Q: The target is a DUF4097 family beta strand repeat-containing protein from Streptomyces, or possibly one domain of it. Its sequence is: RILGTGSGSVEITIQLPVGSRVEAKAAAAEFRGVGRLGDVTFEGGYRSVKIDEAASAHLAGHDANITVGRLNGPAEISTQRGDVNITEAVRGAVTLSTQQGDITVGASRGVSASLDAGTSYGRISNALQNSGGTPGLTIRATTAQGDITATSN

The starting binder, a 91-residue minibinder, is: MSEINLRINFGEGIPVDIPVFTEDTLFVLRVDENGELWAFSLPKDHPEYERVVELIKKEDFEELKKLLKELGIDGEEYIEQEGNRYILKVP

Structure prediction before any mutation:
Amino acid sequence: RILGTGSGSVEITIQLPVGSRVEAKAAAAEFRGVGRLGDVTFEGGYRSVKIDEAASAHLAGHDANITVGRLNGPAEISTQRGDVNITEAVRGAVTLSTQQGDITVGASRGVSASLDAGTSYGRISNALQNSGGTPGLTIRATTAQGDITATSN
Amino acid sequence: MSEINLRINFGEGIPVDIPVFTEDTLFVLRVDENGELWAFSLPKDHPEYERVVELIKKEDFEELKKLLKELGIDGEEYIEQEGNRYILKVP
């Protein structure tokens, strides 16, 4: 039995084997994934959800910025207030959404990708490379107030 | 080794159970109504595994507390404290 007495929060760290699948849910938590994880599901992001690398991602917050460094497969990532950033997406169907915030996604070098993007108040900048045929990476990105930027790395 | 870190804001949102499902083990962080922190683990092959998961998903905090007591799970195993950090070690 341990009583946490910080400023209304407690911090916990769980060490896991490389490639571990993780599924977690909290009412309001900052979430940090360090190193390479497998399939990650996290609901309840607050302020920050930041993952270095995941095989796939199912991430949800309300007032959170959500960042994934390398995303090696499909994902569904959503928040209401905050930015969604994917530094390097590799393959699969990737769905990104917020209501108030920007969405930024980079496609891995050499990956043919397509973007289906929408915003009500903002700009859409699509600089993805699409070599024709069926792209290996398909991105759907939606915000209401914010910009959407997709680039090839 | 990989790692996850959660900073949980528990003020008005307690009691709460926060499950972390891995390939063969469930880890649970519990913040009770007094703000006290409990942690336990349960392997997937435990006879009561599915019942524990069901109670967490239903947010039935009192029934889960009763079950853990019946099972003899004390909630403090494998928690190390370093300052204001708590570390659960996965075997």

Structures and rankings alike are computed from modelled complexes, not measured. The first design carries four mutations: L6D, F21A, N34D and K44R. In the reference, L6 on the binder's first strand lies against the target's I12 and F31 and shares a backbone-backbone hydrogen bond with I12. F21, on the second strand, touches the target's E23 and pairs with it through the backbone. N34 has no steady contact, and K44 sits near the target's R21, a like charge. How does the design rank?

A: Far lower in the prediction, so the reference stays. The model finds no trustworthy placement for this binder, which leaves no new contacts to read. A likely problem is D6, a charged side chain where leucine had nonpolar neighbors, but the four mutations can't be separated.

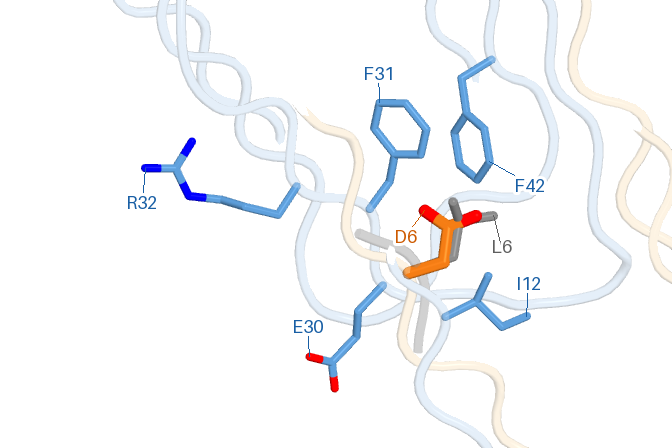
Close-up of L6D near the target's I12, E30, F31, R32 and F42, with the old side chain gray, the new one orange and the target's residues blue. The close-ups each come from a single predicted structure, whose polar contacts are dashed; the discussion ignores those that don't recur across predictions.

Q: Next come R7K, V20D, L29F and L37P. R7 makes salt bridges with the target's E11 and E30, and its backbone pairs with E30. V20 rests on the target's I14, L29 on its I12, and L37 only grazes I2, L3 and V10. What happens?

A: This design also comes out far behind, and the reference is unchanged. Again the model can't commit to a way of docking it. K7 keeps the positive charge, so charge loss at that position isn't the explanation. D20 puts a charge beside nonpolar I14, which may hurt, though the blame can't be assigned within the set.

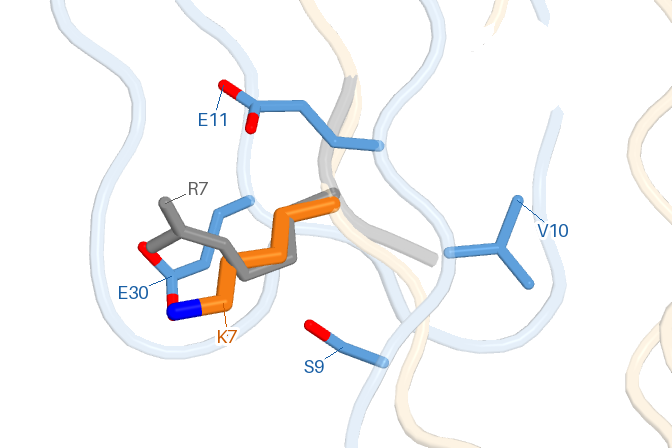
Close-up of R7K, with the target's S9, V10, E11 and E30 drawn.

Q: Now a single mutation, L6W. It replaces the leucine that touches the target's I12 and F31 with a much larger aromatic residue. Does it rank higher or lower?

A: Lower, though not drastically, and L6 is kept. W6 retains the backbone pairing with I12 and now touches the target's A24, F31 and F42. It loses the side-chain contact with I12, and the neighboring I4 loses its contact with the target's L37. Tryptophan's bulk probably disturbs the fit that leucine had.

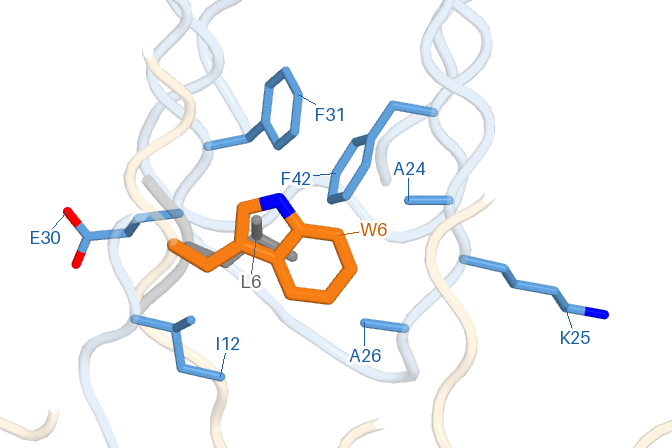
Close-up of L6W, with the target's I12, A24, K25, A26, E30, F31 and F42 drawn.

Q: The same position changes again in L6K, alongside F21N and N84K. L6 and F21 have the contacts already described, and N84 just brushes the target's E11. Where does this one land?

A: Far behind in the prediction, with the reference standing. No reliable complex emerges. As with D6, a charged residue replaces leucine beside I12 and F31, a plausible cost. F21N and N84K came along too, so that remains a suspicion.

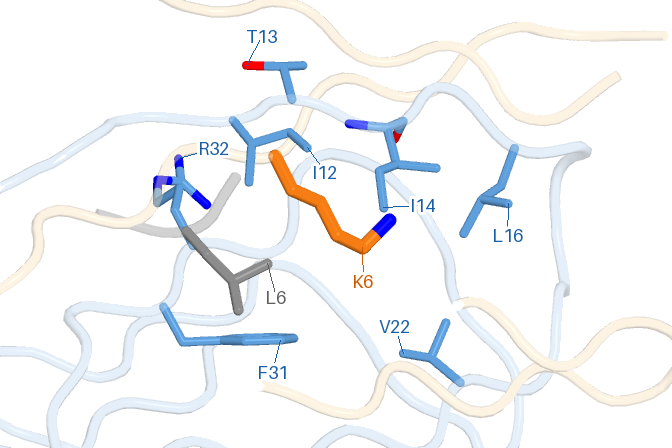
Close-up of L6K, laid onto the earlier design's pose, with the target's I12, T13, I14, L16, V22, F31 and R32 drawn.

Q: G11S is tried alone. G11 lies in the loop after the first strand and only skims the target's G8. What does a small polar side chain do there?

A: It ranks far higher, and G11S is carried forward into the new reference. Yet S11 itself has no steady contact with the target. The changes are around it: the binder's G13 and P15 each gain a backbone-backbone hydrogen bond with the target's A27, and F10 moves from G8 and S9 to L3. N9 loses its backbone bond with A28. Serine is less flexible than glycine, which might steady the loop, but the contacts don't prove it.

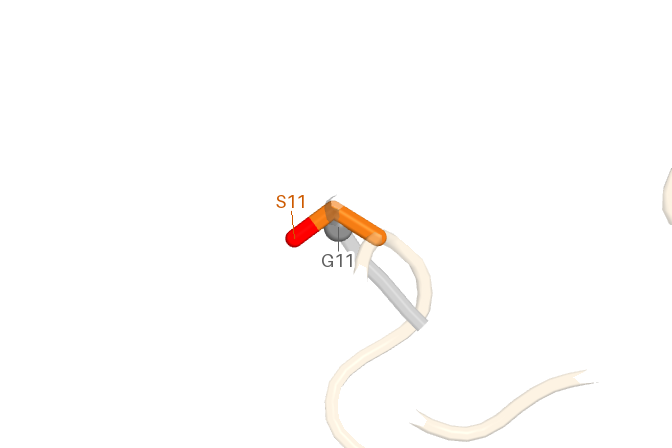
Close-up of G11S, where no target residue is close enough to be drawn.

Q: From that reference, R7V. R7 now lies against the target's E30 and pairs with it through the backbone. How does valine compare?

A: It ranks far lower, so R7 stays. V7 keeps the backbone bond and touches both E11 and E30, while L6 even gains contacts with I12 and F42. The losses are in the loop and just beyond: G13 and P15 lose their bonds with A27, and V16 no longer touches A26. A greasy side chain set against two glutamates is a poor chemical match, which may contribute, but the contacts don't fully account for so large a drop.

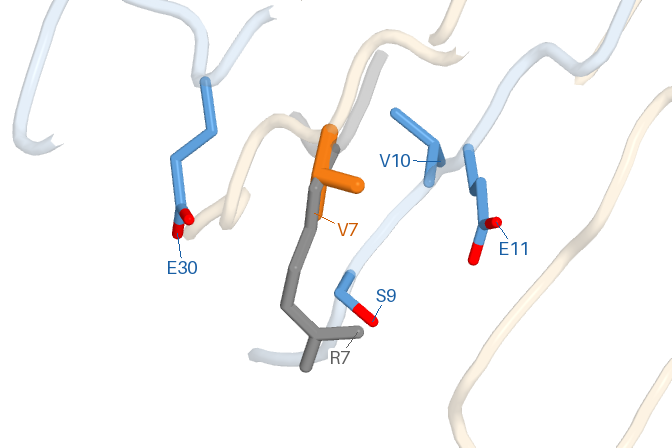
Close-up of R7V, with the target's S9, V10, E11 and E30 drawn.

Q: The next design combines E3I, I4W, G13V and R85Y. E3 touches the target's T13 and pairs by backbone with V34. I4 pairs with I14 and nestles among I14, L16, V22, F31 and L37. G13 pairs with A27, and R85 forms a salt bridge with E11. Does it improve on the reference?

A: No, it falls far behind, and none of the four is kept. The model gives no dependable placement. I4 already has close neighbors on several sides, so tryptophan may simply be too big there. The other three changes leave that unproven.

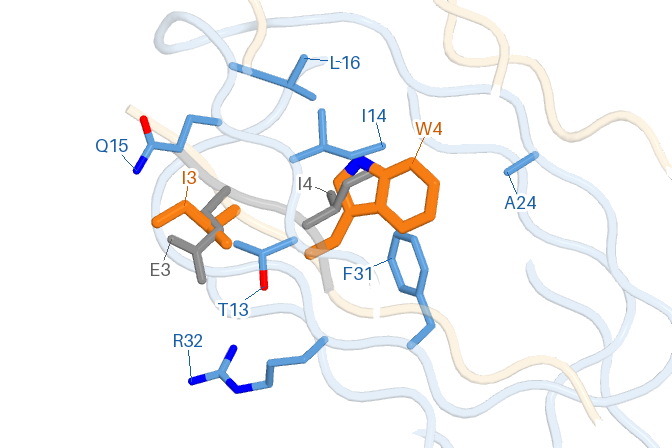
Close-up of E3I and I4W, with the target's T13, I14, Q15, L16, A24, F31 and R32 drawn.

Q: Now E3Q, F21Y and L37M. E3 has the contacts just given. F21 touches the target's R21 and E23 and pairs by backbone with R21. L37 touches L3 and pairs by backbone with R1. What do these do together?

A: The design comes out ahead, and all three join the reference. Q3 keeps the backbone bond with V34 and shifts its side-chain contact from T13 to V34. Y21 keeps every contact F21 had. M37 keeps its own and adds I12. Removing E3's charge may suit a spot beside nonpolar V34, but the gain belongs to the set, not to any one mutation.

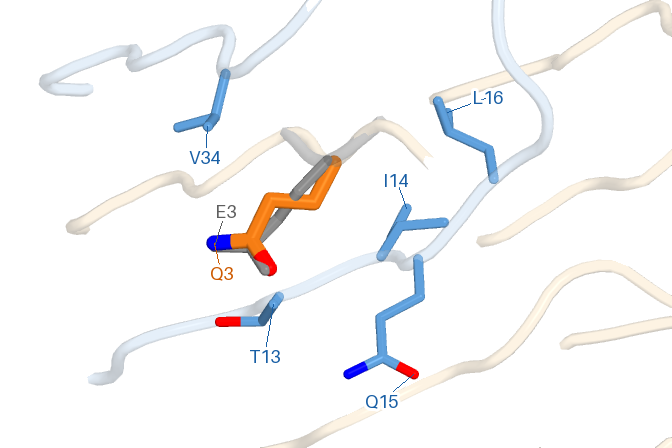
Close-up of E3Q, with the target's T13, I14, Q15, L16 and V34 drawn.

Q: F10H, M37V and V90D follow. F10 touches the target's L3 and bonds by backbone with G8. M37 touches L3 and I12 and pairs with R1. V90, near the binder's end, touches L16 and P17 and pairs by backbone with Q15. What is predicted?

A: A far lower rank, with the reference unchanged. H10 keeps the bond with G8 and touches G8 and S9, but V37 only grazes V10, and D90 loses all steady contact. G13 and P15 also lose their bonds with A27. A charge at position 90, where valine met L16 and P17, is a likely liability, though its share can't be isolated.

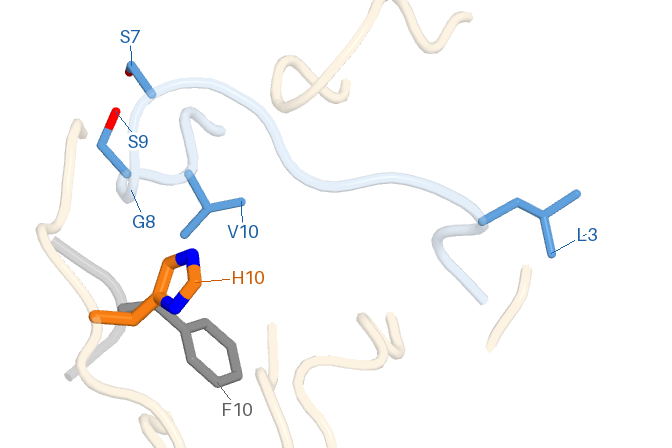
Close-up of F10H, with the target's L3, S7, G8, S9 and V10 drawn.

Q: V20I is a modest enlargement on the second strand. V20 touches the target's L16. Is the extra carbon worth anything?

A: Not noticeably: the rank is about level, and V20 is retained. I20 touches I14 as well as L16, but F27 loses its contact with I14, and F10 loses its backbone bond with G8. The larger side chain's gain may be offset by those losses.

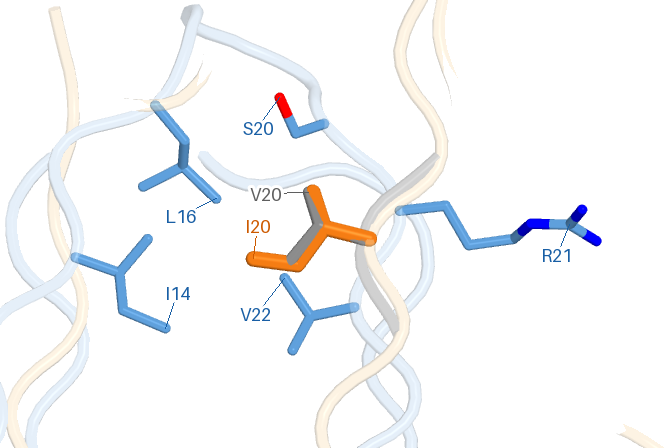
Close-up of V20I, with the target's I14, L16, S20, R21 and V22 drawn.

Q: I18M, F27Y and E76D come together. I18 touches the target's I14 and A24, F27 touches I14, and E76 has no steady contact. How do they fare?

A: Somewhat worse than the reference, so they are dropped. M18 moves to I12 and A26, Y27 stays on I14, and D76 barely reaches R1. Elsewhere, N5 loses its contact with E11 and G13 its bond with A27. The contacts show a rearrangement with gains and losses, not a clear culprit.

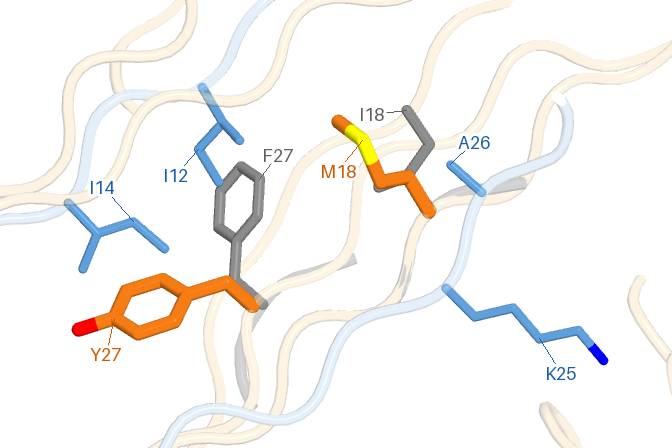
Close-up of I18M and F27Y, with the old binder laid onto the new pose and the target's I12, I14, K25 and A26 drawn.

Q: Then V20A, L88P and V90I. V20 touches L16. L88, on the last strand, touches the target's I14 and pairs by backbone with T13 and Q15. V90 pairs with Q15 and touches L16 and P17. Which way does this go?

A: Far down, and the reference holds. A20 still touches L16. P88 touches I12 and I14 but loses both backbone bonds, and I90 loses its bond with Q15. Proline lacks the backbone N-H that strands use in pairing, so L88P is a reasonable suspect, not a proven one.

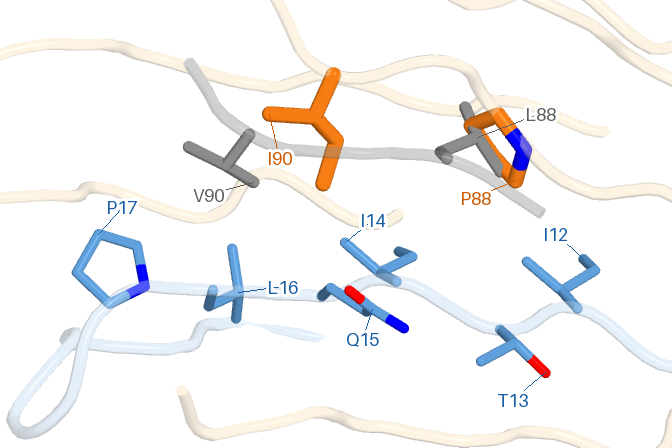
Close-up of L88P and V90I, with the target's I12, T13, I14, Q15, L16 and P17 drawn.

Q: P15E, P19S, G75L and K89R are next. P15 pairs by backbone with A27. P19 touches the target's E23 and pairs with it. G75 has no steady contact, and K89 touches Q15. Does the set help?

A: It does: the design ranks higher, and all four are carried forward. E15 has only faint contact with K25, A26 and A27, without the old bond. S19 keeps its backbone bond with E23 but not the side-chain contact, and L75 remains without steady contact. R89 adds a hydrogen bond to Q15, a plausible benefit from a polar side chain, though the four can't be ranked against each other.

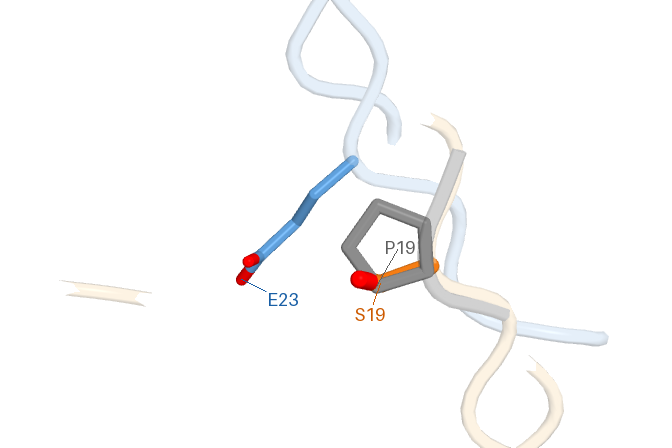
Close-up of P19S, with the target's E23 drawn.

Q: V20E tests position 20 alone, from this new reference. V20 still touches the target's L16. What does glutamate do?

A: It drops the design far behind, so valine stays. E20 still touches L16, but S2 loses contact with L16 and G35, and L6 with A29. A charged side chain facing nonpolar L16 is the likely trouble.

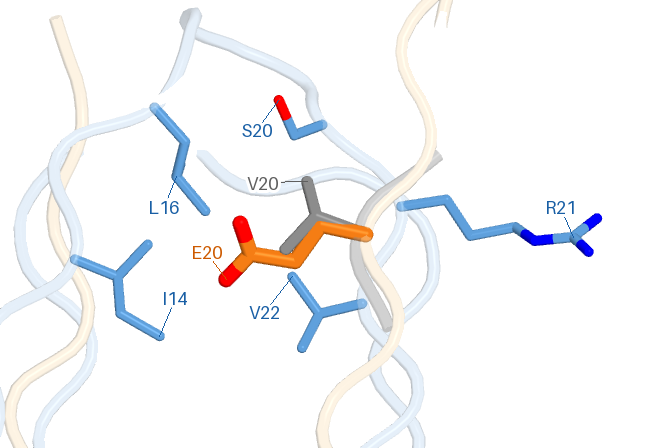
Close-up of V20E, with the target's I14, L16, S20, R21 and V22 drawn.

Q: Three rings arrive at once: Q3F, Y21H and R85H. Q3 touches T13 and pairs with V34, Y21 touches and pairs with R21, and R85 touches E11. What is the verdict?

A: Roughly a tie, so the reference is kept. F3 touches T13, Q15 and V34 and keeps its backbone bond. H21 adds a side-chain hydrogen bond to R21, and H85 adds one to T13. Against that, S2 loses L16 and V90 loses Q15. More contacts don't translate into a better rank here.

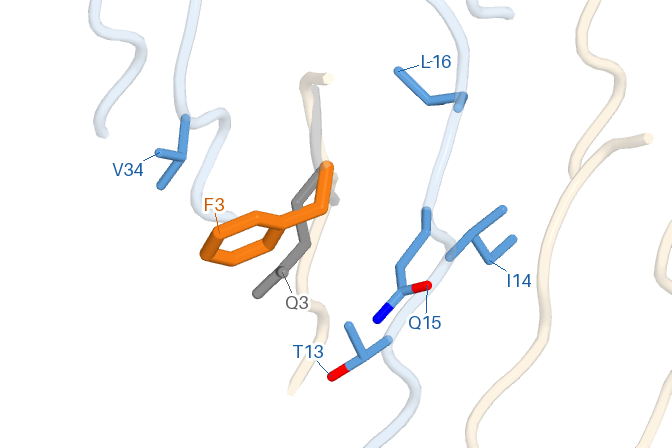
Close-up of Q3F, with the target's T13, I14, Q15, L16 and V34 drawn.

Q: R7A, F27R and E36M: R7 touches and pairs with E30, F27 just reaches I14, and E36 touches I2. What changes?

A: Little in rank, and none is adopted. A7 keeps only the backbone bond with E30, R27 has no steady contact, and M36 merely brushes R1 and I2. I4 gains I14 and L37, while M1 loses Q15 and S2 loses L16. Unlike valine, alanine puts little greasy surface against the glutamates, which may be why it is tolerated in this set.

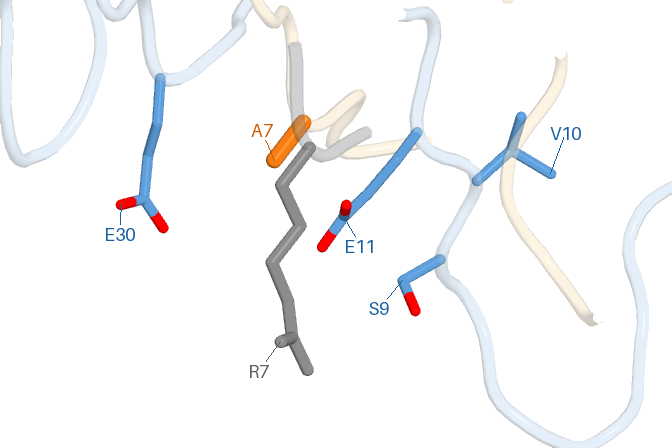
Close-up of R7A, with the target's S9, V10, E11 and E30 drawn.

Q: And E15Y, E36I and R89F? E15 has faint contact with K25, A26 and A27, E36 touches I2, and R89 touches Q15 and hydrogen-bonds to it.

A: The design ranks lower, and the reference remains. Y15 gains a backbone bond with A27, I36 loses steady contact, and F89 still touches Q15 but can't hydrogen-bond through its side chain. That lost polar contact may matter, with the other two changes sharing the doubt.

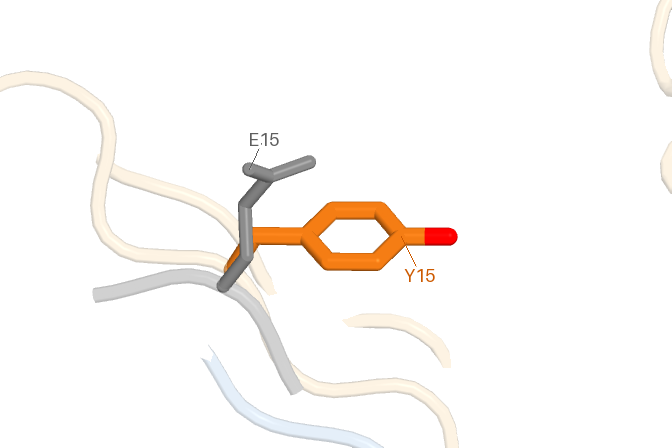
Close-up of E15Y, where no target residue is close enough to be drawn.

Q: Which design is best overall?

A: The one carrying G11S, E3Q, F21Y, L37M, P15E, P19S, G75L and K89R. It ranks far above the start in the prediction; whether it binds in reality is unknown. Its sequence is: MSQINLRINFSEGIEVDISVYTEDTLFVLRVDENGEMWAFSLPKDHPEYERVVELIKKEDFEELKKLLKELGIDLEEYIEQEGNRYILRVP

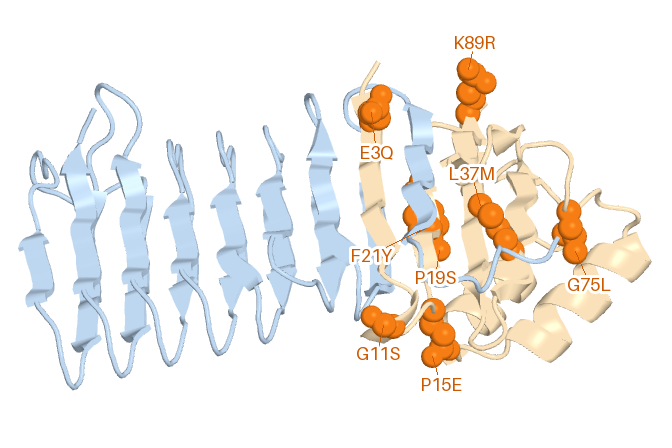
The whole final complex, with the target pale blue, the binder pale orange and the side chains that differ from the start shown as orange spheres.

Q: So what does this target want from a binder?

A: The predictions favor edge strands that pair with it. The binder's first strand bonds by backbone with the target's V10, I12, I14 and L16, and also with E30, R32 and V34. Its last strand pairs with E11, T13 and Q15. Proline at 88 is best avoided there, though it was tested only in company.

Between those bonds, the target favors nonpolar side chains that fit. Leucine suits position 6: tryptophan alone ranks lower, and both designs with a charge there fall far behind. Position 20 accepts valine or isoleucine, while glutamate alone is heavily penalized. Isoleucine at 4 and valine at 90 also meet nonpolar target residues, but their replacements were tried only in groups.

Polar residues belong where they have partners. R89 can hydrogen-bond to Q15, and E76 can form a salt bridge with R1. At position 7, beside E11 and E30, avoid valine; alanine's tie, within a group, suggests that arginine's charge isn't essential. Glutamine at 3 belongs to a favorable set, and phenylalanine there to a tied one.

Finally, consider the loop after the first strand. G11S gives a large predicted gain by itself without touching the target steadily, so contact counting alone would miss it.